The starting design is a 115-residue nanobody set against a TetR/AcrR family transcriptional regulator C-terminal ligand-binding domain-containing protein from Actinomycetes. All structures and outcomes here come from prediction, with no laboratory measurement behind them.

Target sequence: MAAYRRLATTAPLPDTGTLRGDVLELLRGANRHWSSPLGAILRELLSAAGGATDFLAQLQDRSGEAAAAPWLTVLGRAVARGEVAPEALHPRVATVAVVLLRNEFVVRGVPTAPDDVLVEITDEVYLPLVRSRGTAPG

Starting nanobody: QVQLVESGGALVQPGGSLRLSCAASGFLIRNAVVRWYRQAPGKEREWVAGMLVPLDIISYEDSVKGRFTISRDDARNTVYLQMNSLKPEDTAVYYCNVGLGREYWGQGTQVTVSS

Co-folded model of the target and the binder:
């Protein structure tokens, strides 16, 4: 737990200048972590736990890529740039992209998600959702 | 009523520094999104720096990263833009902008970087 948390929190947050770029880099980072040997072990632990409990939720929350804080930071930078409205800063909205990626690994059982799936999540789901959350700057 | 008053614009030589201020009244900046924009002659207004104040999240346009610093003083209800290593291309009118349900703008302050 502590070793996993430390590993997940040492990756620098992306700062590409756009929300799209930052979201893609967060998803690529999460994809690498969940595709790694450590990620495979954690998925096996989730499977063996049989749908238990706060332990499973803690593991997923503390992966670093699934944690809300990196997503709120990236989205908050987009708000600071005027790219999206502050109303996009809802925890469910901020993290929906990584939840969809987790579904690829946990439900669909992929060993890694293809990059075009990350692009699809970003362009077809995440960006339209966050951009709809408020009034565009006039 | 909401008012934003920018100050600190001046003529400086390349490599010089300036500190812009944006004094706010009629609302508390700690609850707002504050931004600096600039507009050079004949160009569109462009975003320079912004702060989502409640969460202390700051972002900068690439060309000013490492040279400009946005900060705030909640007691004075004022936002600052420290501009270091100024270049001729930084010449513009600088505007303070606040998002608080709607957008509010200051009058602008002229920064000129010329030898």

Residues are numbered sequentially along each chain, not by an antibody scheme. The nanobody sits over the end of a target helix and its neighbouring loops. In CDR1, Val33 rests on target Val79, while Arg35 hydrogen bonds to the backbone of target Val79 and Ala80 and lies against Gly82. Framework Trp47 also bonds to the backbone of target Ala80 and covers Ala80 and Arg81. In CDR2, Leu52 meets target Leu89, Ile57 lies over target Gly76 and Arg77, and Ser59 touches that same arginine. Framework Lys65 forms a salt bridge with target Asp15.

This design is the first reference. Each variant is built from the current reference and replaces it only by improving on it.

## Variant 1: positions 50 and 103

With threonine in place of Gly50 and aspartate in place of Glu103, the modelled interaction gets weaker. Gly50 in CDR2 only grazes target Ala80, and Glu103 in CDR3 has no stable contact. A branched side chain at 50 may crowd the helix, but the variant cannot be placed reliably, so this is an inference.

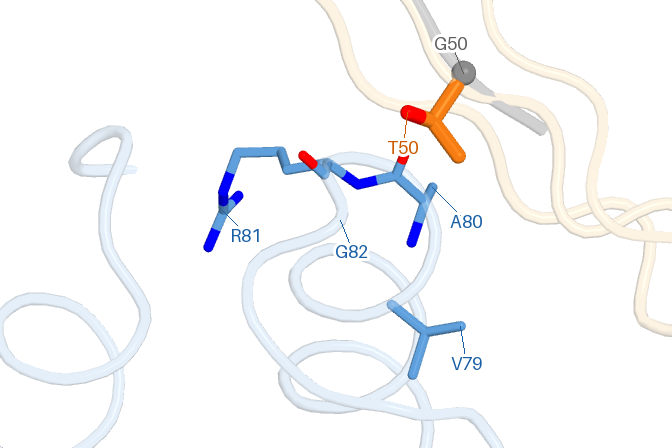
Threonine in place of Gly50, overlaid on the reference pose near target Val79 to Gly82, with the old residue gray, the new one orange and the target blue. The close-ups each come from a single predicted structure, whose polar contacts are dashed; the description keeps to bonds found in a majority of the models.

## Variant 2: positions 51, 52, 57 and 59

CDR2 takes proline in place of Met51, isoleucine in place of Leu52, aspartate in place of Ile57 and asparagine in place of Ser59. The modelled interaction weakens, and no dependable pose emerges. In the reference, Met51 brushes target Ala80 and the others cover target Gly76, Arg77 and Leu89. Aspartate might pair with Arg77, but it removes nonpolar surface, and proline may distort the strand.

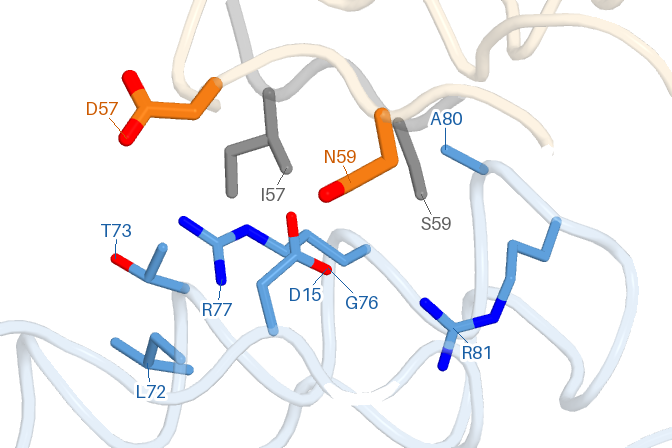
Aspartate in place of Ile57 and asparagine in place of Ser59, overlaid on the reference pose near target Gly76 and Arg77.

## Variant 3: positions 35 and 50

Proline in place of Arg35 and tyrosine in place of Gly50 make the modelled interaction weaker. The new contacts are uncertain. Proline cannot supply arginine's hydrogen bonds to the backbone of target Val79 and Ala80, and tyrosine may be too large for the space beside Ala80.

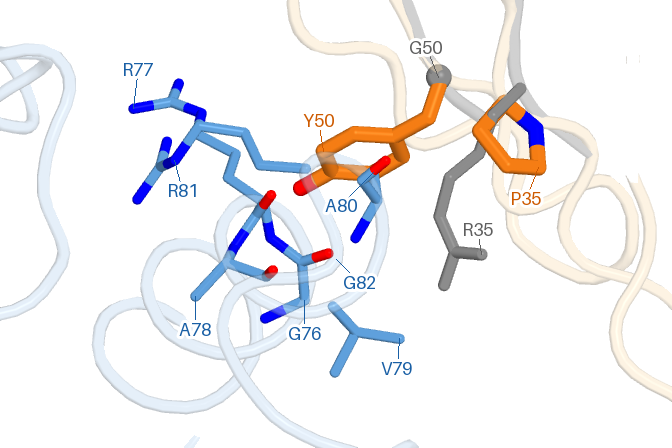
Proline in place of Arg35 and tyrosine in place of Gly50, overlaid on the reference pose along target Gly76 to Gly82.

## Variant 4: positions 35 and 52

This variant has proline in place of both Arg35 and Leu52, and its modelled interaction is weaker. Its position on the target is unresolved. Plausible costs are the loss of arginine's hydrogen bonds and of leucine's reach toward target Leu89, along with strain in the binder's backbone.

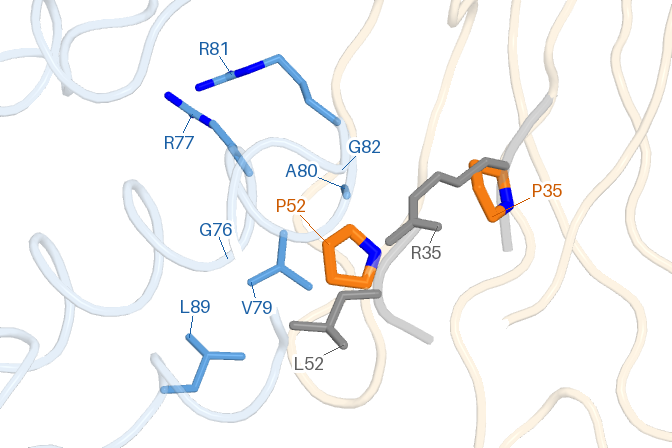
Proline in place of Arg35 and Leu52, overlaid on the reference pose near target Val79, Ala80 and Leu89.

## Variant 5: positions 35 and 50

Histidine in place of Arg35, together with glutamine in place of Gly50, weakens the modelled interaction and leaves the pose uncertain. Histidine can donate a hydrogen bond, but may be too short to reach the backbone of target Val79 and Ala80. Glutamine adds bulk beside Ala80, so either edit could be responsible.

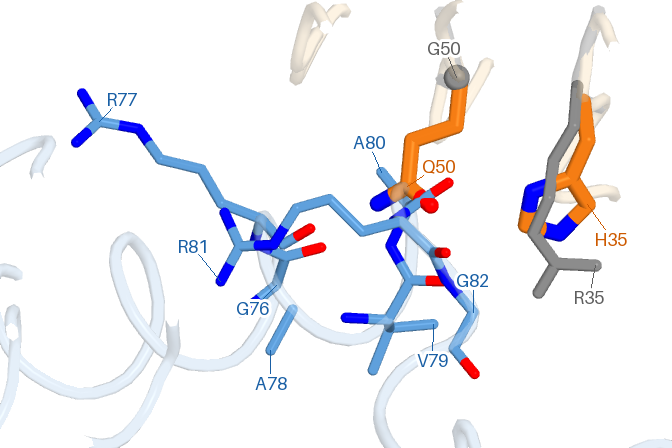
Histidine in place of Arg35 and glutamine in place of Gly50, overlaid on the reference pose along target Gly76 to Gly82.

## Variant 6: positions 31, 52, 54 and 58

The edits are lysine in place of Asn31, threonine in place of Leu52, lysine in place of Pro54 and threonine in place of Ile58. The modelled interaction gets stronger, and all four enter the reference.

Where Leu52 touched target Leu89, Thr52 sits against target Gly76 and hydrogen bonds to the backbone of Gly76 and Ala80. Such small residues leave a helix backbone accessible, which may suit a short polar side chain. Binder Leu55 now covers target Leu89, and binder Ile57 gains target Thr73. Positions 31 in CDR1 and 54 in CDR2 make no lasting contact, and 58 still only skims target Arg77. Thr52 is the most visible change, though its contribution is not isolated.

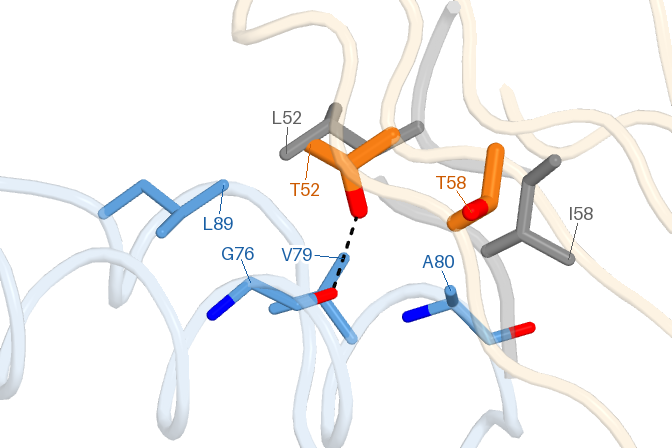
Threonine in place of Leu52 and Ile58, with target Gly76, Val79, Ala80 and Leu89.

## Variant 7: position 56

Alanine in place of Asp56 leaves the modelled interaction about the same, so the reference stands. Neither side chain at this CDR2 position holds a target contact. Nearby, binder Thr52 gains packing against target Val79, Ala80 and Leu89 but loses its bond to Gly76. Binder Val33 leaves target Val79, and binder Leu55 leaves target Leu89. These gains and losses may cancel.

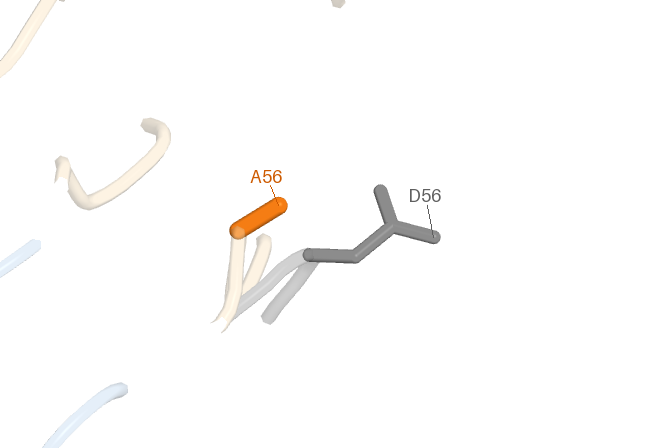
Alanine in place of Asp56, with no target residue near enough to draw.

## Variant 8: positions 52 and 58

With serine in place of Thr52 and phenylalanine in place of Thr58, the modelled interaction becomes much weaker, and no trustworthy pose remains. Serine keeps the hydroxyl but lacks the methyl group that may seat threonine against target Gly76. Alternatively, phenylalanine may fit poorly near target Arg77.

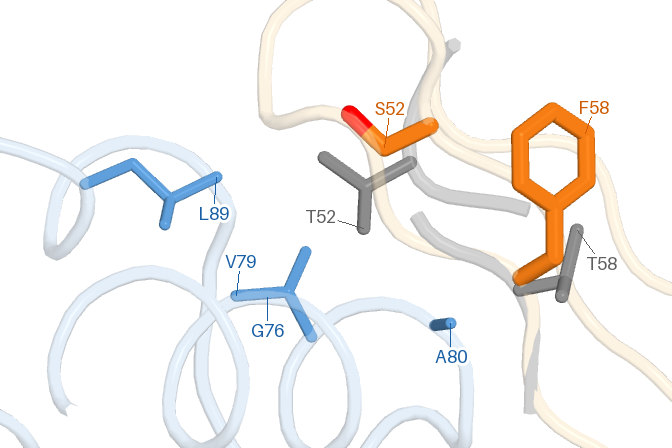
Serine in place of Thr52 and phenylalanine in place of Thr58, overlaid on the reference pose near target Gly76, Val79, Ala80 and Leu89.

## Variant 9: position 99

Glutamate in place of Gly99 strengthens the modelled interaction and is carried forward. Glycine at this CDR3 position has no consistent contact, whereas glutamate lies against target Pro86. This edit comes alone, so the gain belongs to it. No salt bridge appears, suggesting that packing on the proline ring matters more than charge pairing.

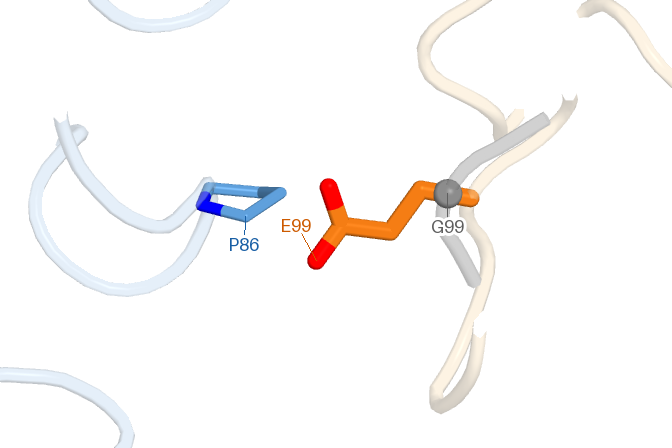
Glutamate in place of Gly99, beside target Pro86.

## Variant 10: position 28

With proline in place of Leu28, the modelled interaction is essentially unchanged, and the edit is not kept. This CDR1 position stays off the interface with either residue. Binder Arg35 picks up contact with target Gly82, without evident benefit.

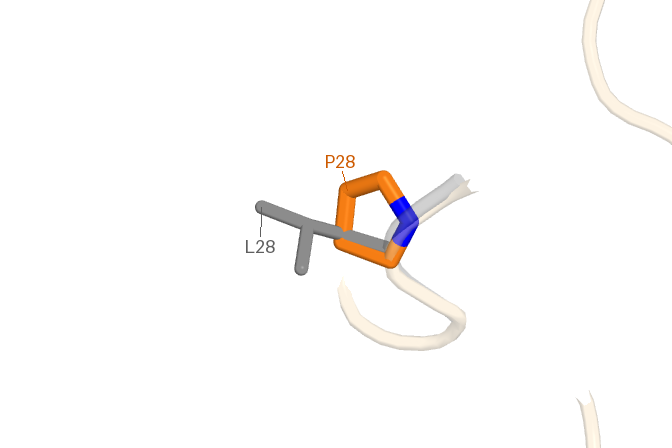
Proline in place of Leu28, with no target residue close enough to show.

## Variant 11: positions 50 and 99

Valine in place of Gly50 and leucine in place of Glu99 weaken the modelled interaction sharply. The binder cannot be positioned with confidence. Leucine could in principle still pack against target Pro86, so crowding by valine near target Ala80 seems the likelier cause, although the edits are not separated.

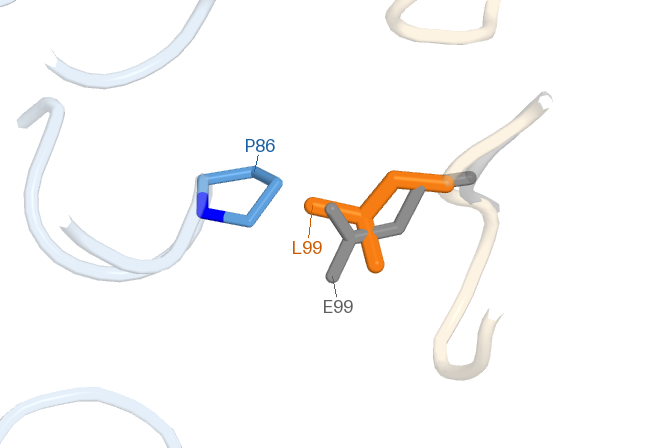
Leucine in place of Glu99, overlaid on the reference pose beside target Pro86.

## Variant 12: positions 52, 54, 58 and 99

This variant puts phenylalanine in place of Thr52, glutamine in place of both Lys54 and Thr58, and tryptophan in place of Glu99. The modelled interaction gets weaker.

Phe52 reaches target Val79 and Leu89 but gives up threonine's hydrogen bonds. Gln54 loses a faint touch on target Leu89, and Gln58 still grazes target Arg77. Trp99 covers target Pro86, Thr135 and Pro137, while binder Val33 loses Pro86 and binder Leu55 loses Leu89. The large rings may be displacing useful contacts as they make their own.

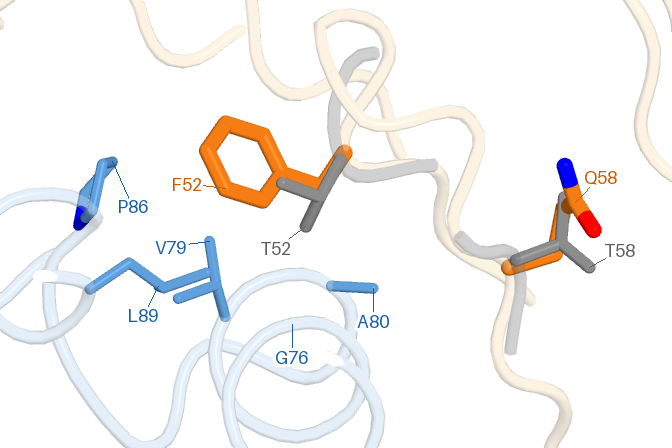
Phenylalanine in place of Thr52 and glutamine in place of Thr58, with target Gly76, Val79, Ala80, Pro86 and Leu89.

## Variant 13: positions 35, 50, 52 and 58

Methionine in place of Arg35, isoleucine in place of Gly50, valine in place of Thr52 and tyrosine in place of Thr58 give a far weaker modelled interaction, with no reliable pose. The methionine and valine side chains cannot hydrogen bond to the backbone of target Gly76, Val79 or Ala80. Added bulk at 50 and 58 may compound that loss.

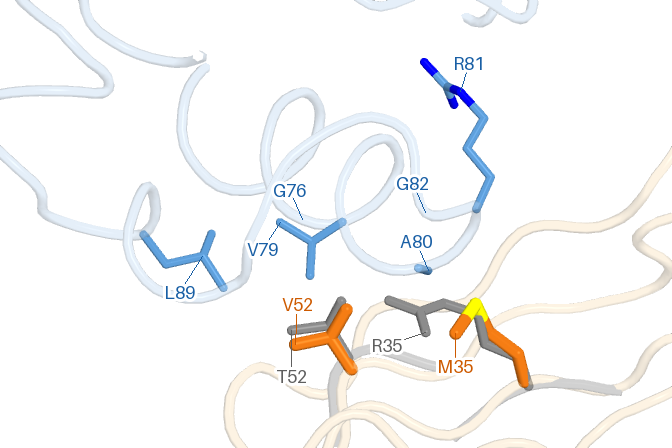
Methionine in place of Arg35 and valine in place of Thr52, overlaid on the reference pose near target Gly76, Val79, Ala80 and Leu89.

## Variant 14: positions 53 and 56

With serine in place of Val53 and alanine in place of Asp56, the modelled interaction grows stronger, and this variant becomes the reference. Neither CDR2 position has a stable target contact before or after. Binder Thr52 gains packing on target Val79, Ala80 and Leu89 and loses its bond to Gly76, while binder Leu55 leaves Leu89.

The same shifts accompany Ala56 alone in variant 7 without a gain, so they do not explain this result. Ser53 may influence the loop's shape, or Ala56 may act differently now that Glu99 is present.

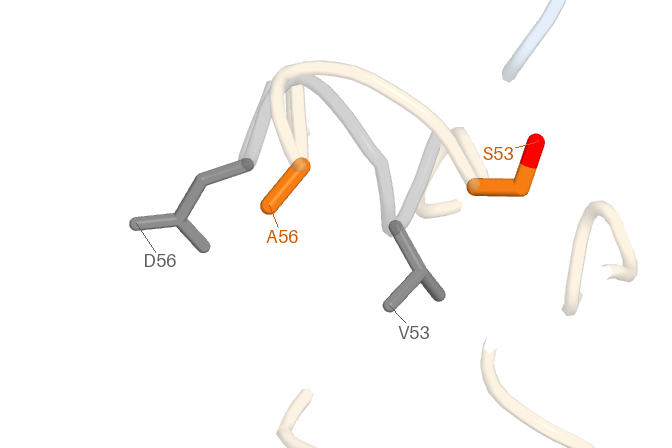
Serine in place of Val53 and alanine in place of Asp56, with no target residue within drawing distance.

## Variant 15: positions 35, 52, 57 and 58

The edits are histidine in place of Arg35, isoleucine in place of Thr52, proline in place of Ile57 and alanine in place of Thr58. The modelled interaction gets much weaker, and the pose is undetermined. The edits may disturb Arg35's hydrogen bonds, Thr52's close fit and Ile57's cover of target Gly76 and Arg77 all at once. Thr58 has little contact to lose.

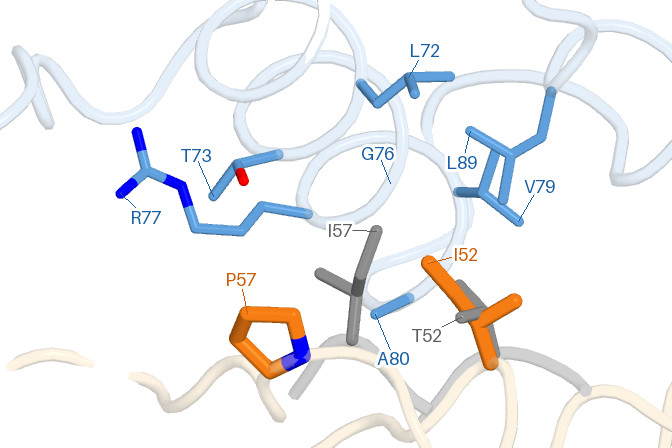
Isoleucine in place of Thr52 and proline in place of Ile57, overlaid on the reference pose near target Gly76, Arg77, Val79, Ala80 and Leu89.

## The resulting design

Variant 14 is the best overall: QVQLVESGGALVQPGGSLRLSCAASGFLIRKAVVRWYRQAPGKEREWVAGMTSKLAITSYEDSVKGRFTISRDDARNTVYLQMNSLKPEDTAVYYCNVELGREYWGQGTQVTVSS

It carries Lys31, Thr52, Ser53, Lys54, Ala56, Thr58 and Glu99. Its modelled interaction is far stronger than that of the starting design, and its interface is predicted with moderate confidence.

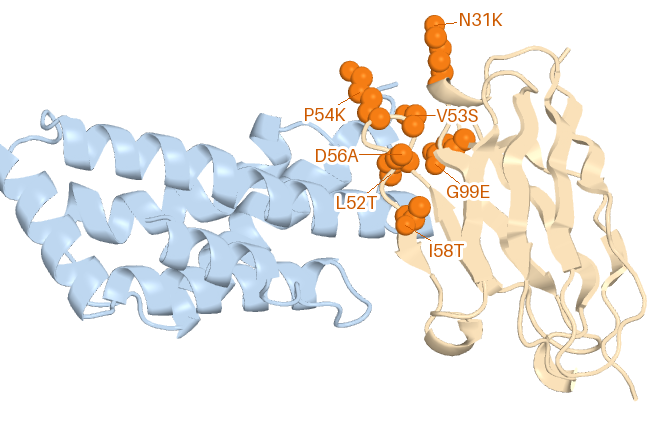
The whole final complex, with the target pale blue, the binder pale orange and side chains that differ from the start as orange spheres.

## What this target wants

The predictions favor a binder that fits closely around the target helix from Gly76 to Arg81. Binder Arg35 and Trp47 provide hydrogen bond donors for the backbone at the helix end. A compact threonine at 52 fits among target Gly76, Val79, Ala80 and Leu89, and glutamate at 99 improves on glycine, apparently by reaching target Pro86.

Nonpolar binder residues surround this core: Val33 on target Val79 and Pro86, Leu55 on target Leu72, and Ile57 on target Gly76 and Arg77. Binder Ser59 also touches Arg77, and Lys65 pairs with target Asp15. Val33, Trp47, Leu55 and Lys65 are never edited, so their roles rest on the predicted structure alone.

The predictions disfavor every variant that replaces Arg35, gives Gly50 a side chain, puts proline at a contacting position or brings an aromatic ring to 52 or 58. Those edits always come with others, so each is a caution whose individual cost is unknown.